# Lab notebook: a helical minibinder against the toxin RelE

The target is RelE, a bacterial toxin that cuts messenger RNA on the ribosome. The binder is a 70-residue minibinder. Structures and effects alike are computed: each effect is a structure prediction model's view of the interface, and no experiment has confirmed any of them.

Target, RelE: MHIIKPRTIREYERQHPDARASLEDWLIKVKAAKWDDISDVRQTFNRADPVVLQDGETVTVFNISGNKYRLITTVRYRKKKVFILMLLTHAEYSKETWKDQLCKPR

Starting binder: GIRTFIVSKEQLEDVLEFADFKAKIAADAGASEEQLRRRYLEAMVDLMEDFEYEPFEPDENEEYYRIEVN

Co-folded model of the target and the binder:
């Protein structure tokens, strides 16, 4: 898969040094993968979670560093692209305010 | 000031796709047409700024687009 916004991952690693090893592993596996659907994603990351938003758009959520972090992405299967949207702590993700934050610039 | 970005055709396609995704979420949240246009442009800038931090070598055989944002 081709990763869009890789600089954002580098910023997350700087902000969360304890996530660096897990984010680097995620990058390696995603770059090597060719996903056609969520089933293929789950073969690479068995806990990947597709979340359908109210507008019908789907985000794919990955666990980073066990349950400490959630990486929010959108996957374009036909074009083999993964867009980085945000990294959240478990607590931030559970509040569900991140859906409102998706509308904001950076 | 005026902000200028140089992007390849593939990068421009990614910028437009990202901006469309962000605008659809804002439209569902009840954004006005003016707010949608502004969110679209902001999303374009957000992704184009990310490309500026990536190393690239210009290819003379590839088309490049000049994007100006006020």
């Amino acid at each position: 898969m081709h990763i869009i916004k890789p600089r954002t991952i580098r910023e997350y690693e700087r902000q969360h040094p304890d996530a660096r090893a897990s984010l680097e592993d995620w990058l390696i596996k995603v770059k090597a993968a060719k996903w056609d659907d969520i089933s293929d994603v789950r073969q690479t990351f068995n806990r990947a979670d597709p979340v359908v938003l109210q507008d019908g758009e789907t985000v794919t959520v990955f666990n980073i560093s066990g349950n400490k972090y959630r990486l929010i992405t959108t996957v374009r299967y036909r074009k083999k692209k993964v867009f980085i949207l945000m990294l959240l702590t478990h607590a931030e993700y559970s509040k569900e305010t991140w859906k409102d934050q998706l509308c904001k610039p950076r | 000031g005026i902000r200028t970005f140089i992007v390849s055709k593939e990068q421009l396609e990614d910028v437009l796709e990202f901006a469309d995704f962000k605008a659809k979420i804002a439209a569902d949240a009840g954004a006005s047409e003016e707010q949608l246009r502004r969110r679209y442009l902001e999303a374009m800038v957000d992704l184009m700024e990310d490309f500026e931090y990536e190393p690239f070598e210009p290819d003379e055989n590839e088309e490049y687009y000049r994007i100006e944002v006020n």

## The site

Two binder helices lie on RelE. On helix 1, F21 sits against the target's E57, T74 and L85, while I25 reaches L53, L102 and C103. Around them is a ring of charge: binder E10 and D14 pair with target K81, E17 with R76 and K79, and K24 with E57. On helix 2, binder D46 pairs with target K5 and R106, D50 rests on K5, and Y53 lies on R7. The target surface is therefore mixed, with a greasy strip bordered by many basic residues.

Each mutant below is built on the best design so far, which at the outset is the starting binder.

## 1. K22→Y and D50→N

K22, on helix 1, hydrogen-bonds through its side chain to the target backbone at L102 and K104, and also lies against L102. D50, on helix 2, rests on target K5.

If the binder takes on K22→Y and D50→N, its predicted engagement with RelE will likely be impaired. The starting binder stays the best design so far.

Y22 gives up the backbone hydrogen bonds and sits against L85 and L102. N50 still touches K5, but without a negative charge, which may matter beside a lysine.

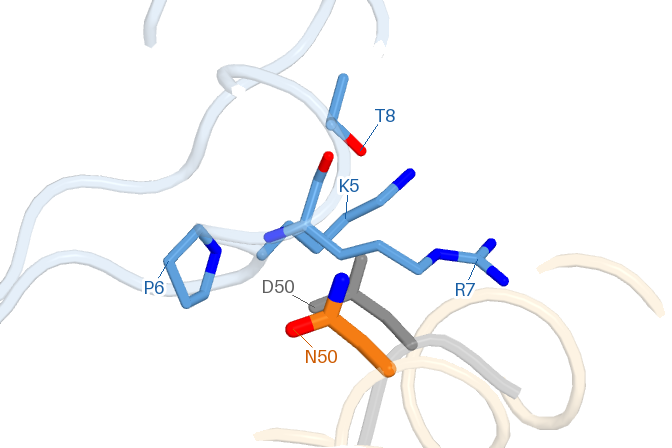
Close-up of D50→N, with the old side chain in gray, the new one in orange and target residues K5, P6, R7 and T8 in blue. Each close-up shows one of several predicted models, with close polar atoms joined by dashes; only those that persist from model to model count as bonds in the text.

## 2. F18→Y and D46→G

F18, on helix 1, sits against target K5 and F83. D46, on helix 2, forms salt bridges with K5 and R106.

Here's my read on F18→Y with D46→G: probably a loss in predicted affinity. Neither mutation is kept.

Y18 holds the same two neighbors as F18. G46 has no side chain and no steady contact with the target, so the likely reason is the lost negative charge between K5 and R106.

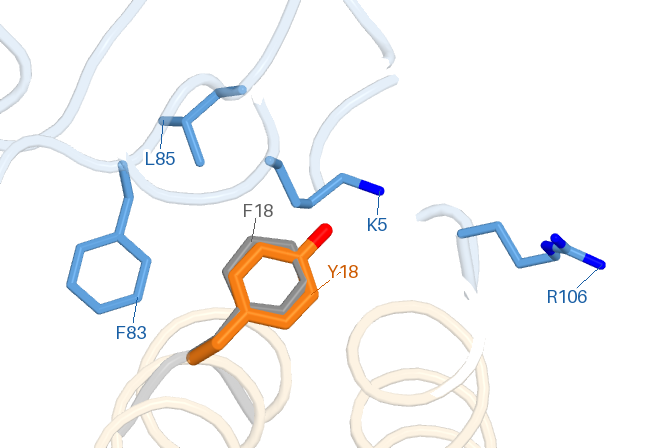
Close-up of F18→Y, with target residues K5, F83, L85 and R106.

## 3. F18→Y, D50→E and E60→T

F18 again starts against K5 and F83, and D50 against K5. E60 sits in a loop and has no steady contact with the target.

After F18→Y, D50→E and E60→T, the predicted affinity for RelE is lower, and the starting binder remains the best design so far.

The whole pose shifts. Y18 now touches I4 as well as K5 and F83, and E50 touches K5 and P6, while T60 still touches nothing. Elsewhere, binder E17 loses its salt bridge with target K79 and its contact with R76. That loss of charge pairing may explain the result, but the shift can't be pinned on any one mutation.

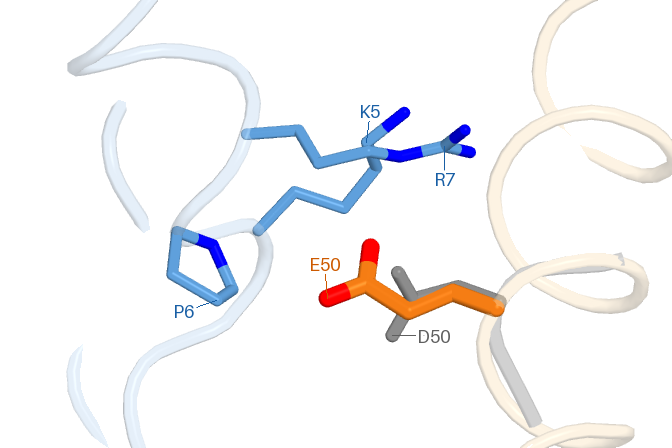
Close-up of D50→E, the old binder laid onto the new pose, with target residues K5, P6 and R7.

## 4. F18→Y and K22→I

F18 sits against K5 and F83. K22 has its side-chain hydrogen bonds to the backbone of L102 and K104, plus contact with L102 itself.

In the F18→Y, K22→I mutant, predicted recognition of the target is better. Both mutations are carried forward, and this mutant becomes the best design so far.

Y18 reaches L85 in addition to K5 and F83. I22 drops the hydrogen bonds but keeps L102, where a compact apolar side chain plausibly suits a leucine. The two mutations arrive together, so neither can claim the gain.

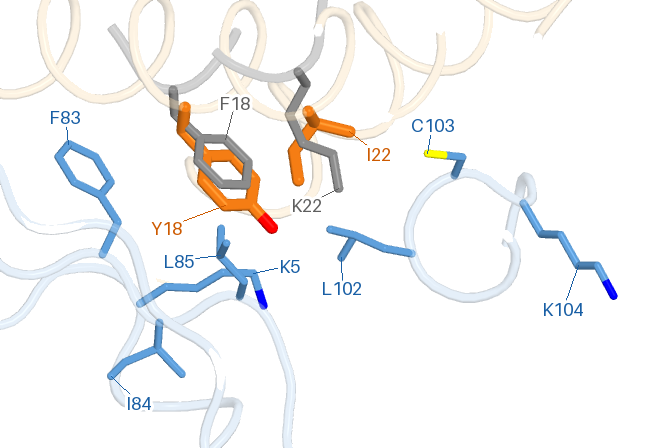
Close-up of F18→Y and K22→I, with target residues K5, F83, I84, L85, L102, C103 and K104.

## 5. I25→L, R39→Q and D46→Y

I25, on helix 1, touches L53, K99, L102 and C103. R39, on helix 2, hydrogen-bonds to the backbone of L102 and lies against C103 and K104. D46 pairs with K5.

Applied to this binder, I25→L, R39→Q and D46→Y together are predicted to be strongly detrimental to binding the target. The best design so far is unchanged.

L25 keeps only L102. Q39 hydrogen-bonds to the backbone of C103 instead. Y46 touches K5 and R106 but can't form a salt bridge with either, and this missing charge is one likely part of the loss.

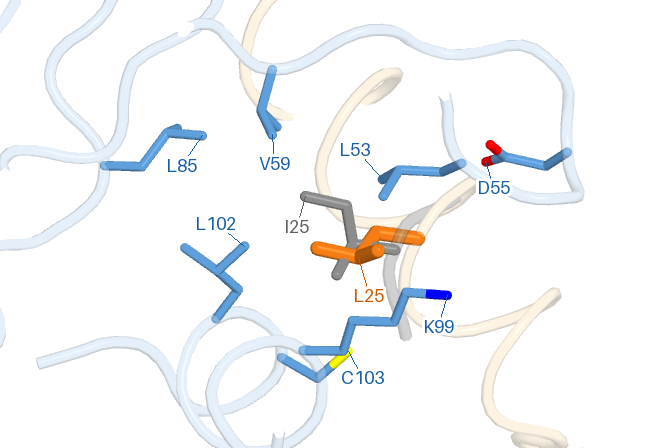
Close-up of I25→L, with target residues L53, D55, V59, L85, K99, L102 and C103.

## 6. F21→D, I25→T and A29→P

All three positions are on helix 1. F21 sits among E57, V59, T74 and L85, I25 among L53, K99, L102 and C103, and A29 only grazes K99 and D100.

F21→D, I25→T and A29→P, applied to this binder, yield what is predicted to be a far looser binder of the target. None is kept.

The model doesn't settle on a trustworthy pose, so the new contacts can't be read. A likely factor is D21, which brings a negative charge to a largely apolar spot that also holds the acidic E57.

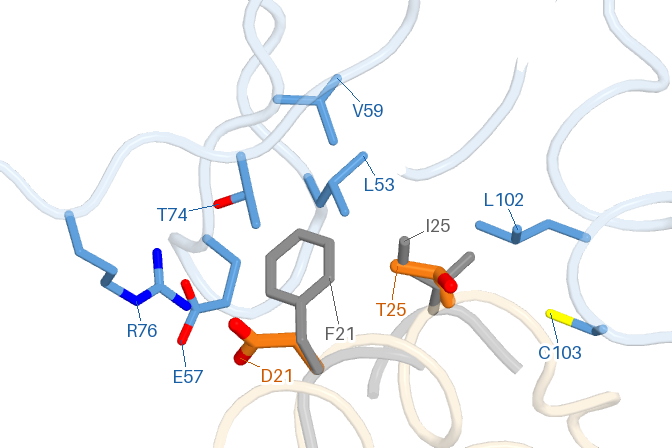
Close-up of I25→T and F21→D, the mutant laid onto the earlier design's pose, with target residues L53, E57, V59, T74, R76, L102 and C103.

## 7. F21→Y and E42→N

F21 starts from the same four neighbors: E57, V59, T74 and L85. E42, on helix 2, lies against target P105.

If the binder takes on F21→Y and E42→N, its predicted engagement with the target will likely be severely impaired. The best design so far stands.

Y21 hydrogen-bonds to E57 and R76 but loses V59 and L85, and N42 loses P105. Perhaps the added hydroxyl draws the ring toward polar partners at the expense of apolar ones.

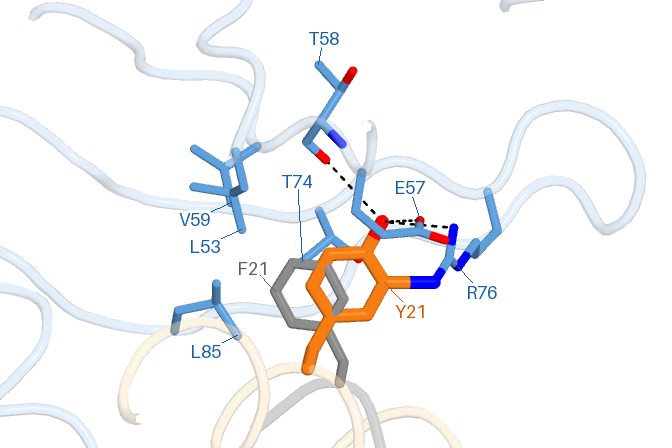
Close-up of F21→Y, with target residues L53, E57, T58, V59, T74, R76 and L85.

## 8. D14→S and E42→V

D14, on helix 1, forms a salt bridge with K81 and touches F83. E42 lies against P105.

Here's my read on D14→S with E42→V: probably no real difference in predicted affinity. The mutations are not carried forward.

S14 swaps the salt bridge for a hydrogen bond to K81 and keeps F83, while V42 moves to R106. Binder E17 picks up a salt bridge with K81 but lets go of R76, so gains and losses may roughly cancel.

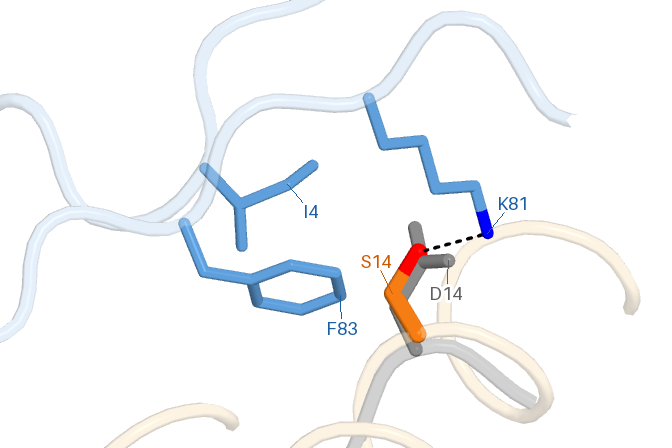
Close-up of D14→S, with target residues I4, K81 and F83.

## 9. E17→K, Y18→F and D50→E

E17 forms salt bridges with R76 and K79 and lies against F83. Y18 touches K5, F83 and L85. D50 touches K5 and R7, and its side chain hydrogen-bonds to the backbone of R7.

After E17→K, Y18→F and D50→E, the predicted affinity for the target is lower. The best design so far keeps E17, Y18 and D50.

K17 finds a salt bridge with E57, F18 loses L85, and E50 keeps D50's contacts and adds P6. The likeliest trouble is K17, a positive charge placed near the basic R76 and K79.

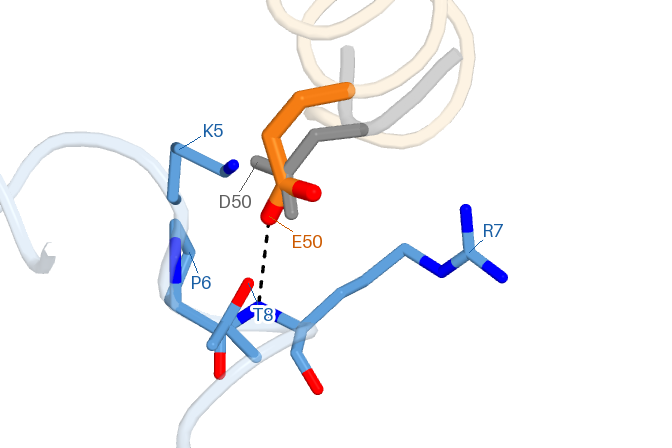
Close-up of D50→E, with target residues K5, P6, R7 and T8.

## 10. E10→K and A29→Q

E10, near the start of helix 1, forms a salt bridge with K81. A29 grazes K99 and D100.

In the E10→K, A29→Q mutant, predicted recognition of the target is intact, about level with the best design so far, which is retained.

K10 has no steady partner, and Q29 grazes the same two residues as before. Binder E17 now pairs with K81, which may make up for the salt bridge lost at position 10.

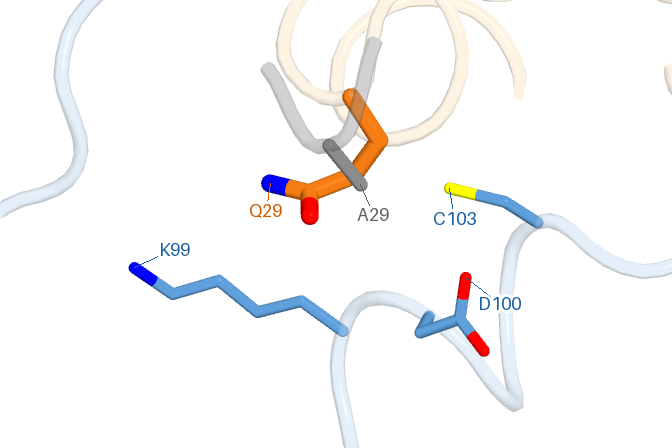
Close-up of A29→Q, with target residues K99, D100 and C103.

## 11. E17→K, K24→R and D46→P

E17 pairs with R76 and K79, K24 pairs with E57, and D46 pairs with K5.

Applied to this binder, E17→K, K24→R and D46→P together are predicted to be strongly detrimental to binding the target. All three are dropped.

No reliable pose emerges, so there are no new contacts to interpret. Proline fits poorly inside a helix, and P46 falls within helix 2, which may contribute.

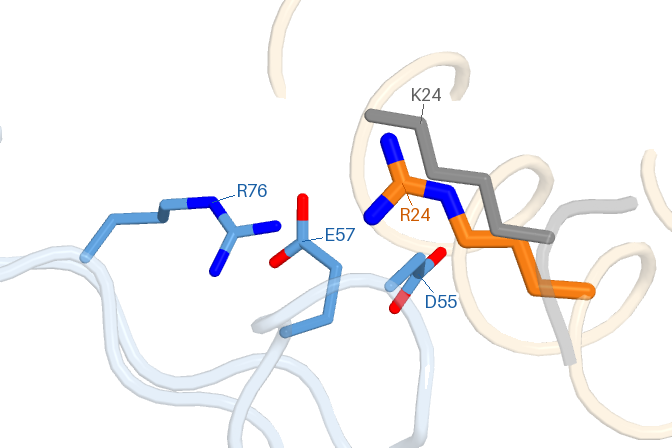
Close-up of K24→R, the mutant laid onto the earlier design's pose, with target residues D55, E57 and R76.

## 12. K24→Q, D46→E and D50→Q

The salt bridges from K24 to E57 and from D46 to K5 are again in place, as is D50's side-chain hydrogen bond to the backbone of R7.

K24→Q, D46→E and D50→Q, applied to this binder, yield what is predicted to be a looser binder of the target. The best design so far does not change.

Q24 only brushes D55 and E57. E46 keeps its salt bridge with K5, and Q50 hydrogen-bonds to T8 rather than R7. Two charged side chains become neutral here, at 24 and 50, which probably weakens the pairing with the target.

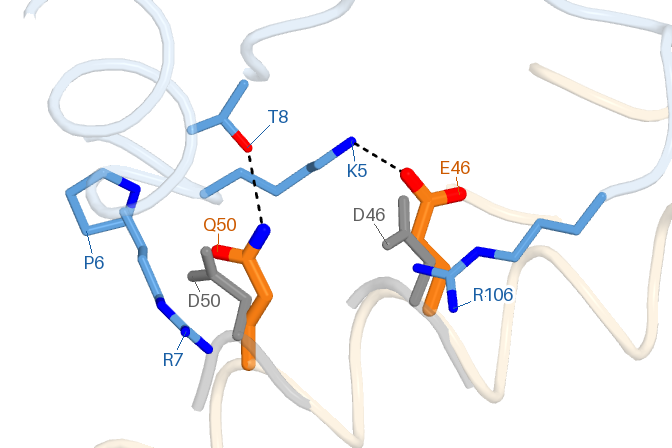
Close-up of D50→Q and D46→E, with target residues K5, P6, R7, T8 and R106.

## 13. F21→I and R39→I

F21 touches E57, V59, T74 and L85. R39 hydrogen-bonds to the backbone of L102 and lies against C103 and K104.

If the binder takes on F21→I and R39→I, its predicted engagement with the target will likely be greatly enhanced. Both mutations are carried forward in a new best design so far.

I21 touches T74, R76, F83 and L85, and I39 touches L102 and C103. Compact apolar side chains may suit these neighbors, but the contacts alone don't account for so large a gain, nor do they divide it between the two.

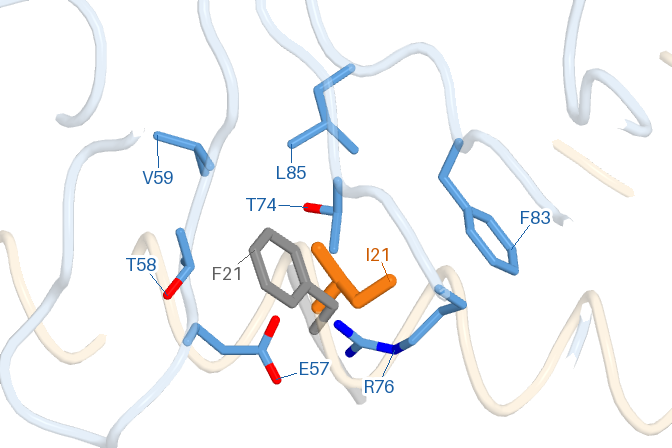
Close-up of F21→I, with target residues E57, T58, V59, T74, R76, F83 and L85.

## 14. D28→R, A29→M and E42→W

D28, on helix 1, pairs with K99, hydrogen-bonds through its side chain to the backbone of Q54, and touches L53. A29 lies against K99, and E42 against R106.

Here's my read on D28→R, A29→M and E42→W: probably a large loss in predicted affinity. The best design so far is kept.

R28 still touches L53 and Q54 but has lost both the salt bridge and the hydrogen bond. M29 adds C103, and W42 stays on R106. The likely problem is R28, whose positive charge replaces a negative one near K99.

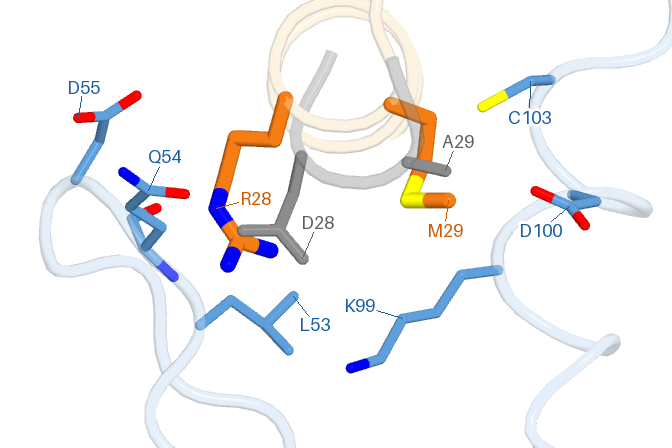
Close-up of D28→R and A29→M, with target residues L53, Q54, D55, K99, D100 and C103.

## 15. E10→A, D50→E and Y53→E

E10 pairs with K81. D50 touches K5 and R7 and hydrogen-bonds to the backbone of R7. Y53, further along helix 2, lies against R7.

After E10→A, D50→E and Y53→E, the predicted affinity for the target is higher. All three mutations join the best design so far.

A10 touches nothing steadily. E50 keeps D50's contacts and adds a salt bridge with K5, and E53 forms one with R7. Acidic side chains facing these two basic residues are a plausible source of the gain, though the three mutations are not separated.

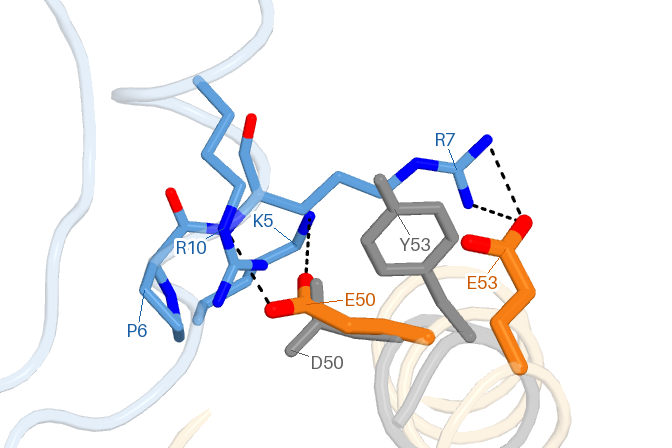
Close-up of D50→E and Y53→E, with target residues K5, P6, R7 and R10.

## 16. E17→W and D28→W

E17 pairs with R76 and K79 and touches F83. D28 pairs with K99 and hydrogen-bonds to the backbone of Q54.

In the E17→W, D28→W mutant, predicted recognition of the target is much poorer, and neither mutation is kept.

The binder takes up a different pose. W17 touches T74, R76 and F83, and W28 touches M86, W98 and Q101. Tryptophan can't replace the salt bridges of either acid, which probably costs more than the new contacts return.

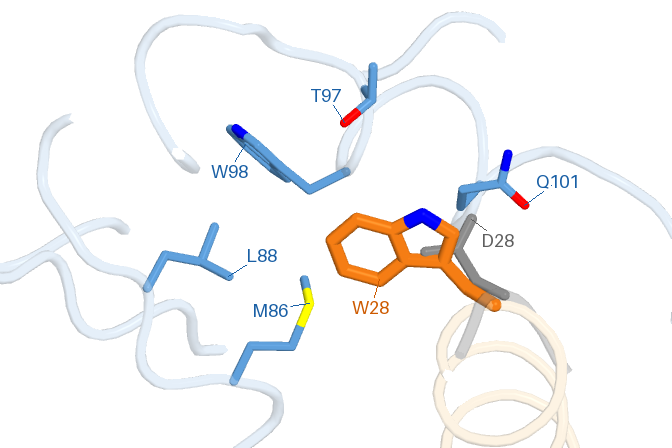
Close-up of D28→W, the old binder laid onto the new pose, with target residues M86, L88, T97, W98 and Q101.

## The overall best

The overall best is the mutant from entry 15. It carries E10→A, F18→Y, F21→I, K22→I, R39→I, D50→E and Y53→E, and its predicted binding is far better than the starting binder's.

Final binder: GIRTFIVSKAQLEDVLEYADIIAKIAADAGASEEQLRRIYLEAMVDLMEEFEEEPFEPDENEEYYRIEVN

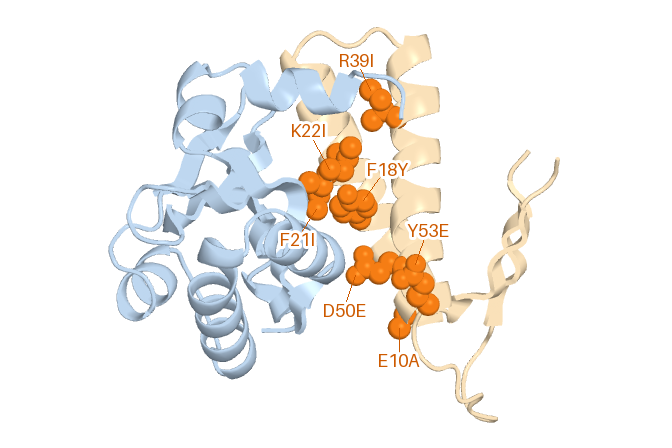
The whole final complex, with the target in pale blue, the binder in pale orange and the side chains that differ from the start as orange spheres.

## What RelE wants from a binder

The predictions favor an apolar core on helix 1, made by binder positions 21, 22 and 25 against target L53, T74, F83, L85 and L102. Isoleucine serves at all three in the final design. At 21, aspartate and tyrosine both appear in much weaker mutants, and at 25 so do leucine and threonine, always alongside other mutations. Position 39 also seems to accept isoleucine, near C103.

Around that core, the predictions favor acids facing the target's basic residues: E17 toward R76 and K79, D28 toward K99, D46 toward K5 and R106, E50 toward K5, and E53 toward R7. Every replacement tried at 17, 28 or 46 sits in a weaker mutant, including the mild D46→E. At 50, neutral side chains appear only in weaker mutants, while glutamate appears in both weaker and stronger ones, so its value is less certain. K24, facing the acidic E57, looks worth keeping too.

Positions 10 and 14 seem more forgiving. The main things to avoid are basic or bulky aromatic side chains in place of E17 or D28, polar groups at 21, and proline within the helices. Most mutations were tested in company, so these are leanings rather than rules.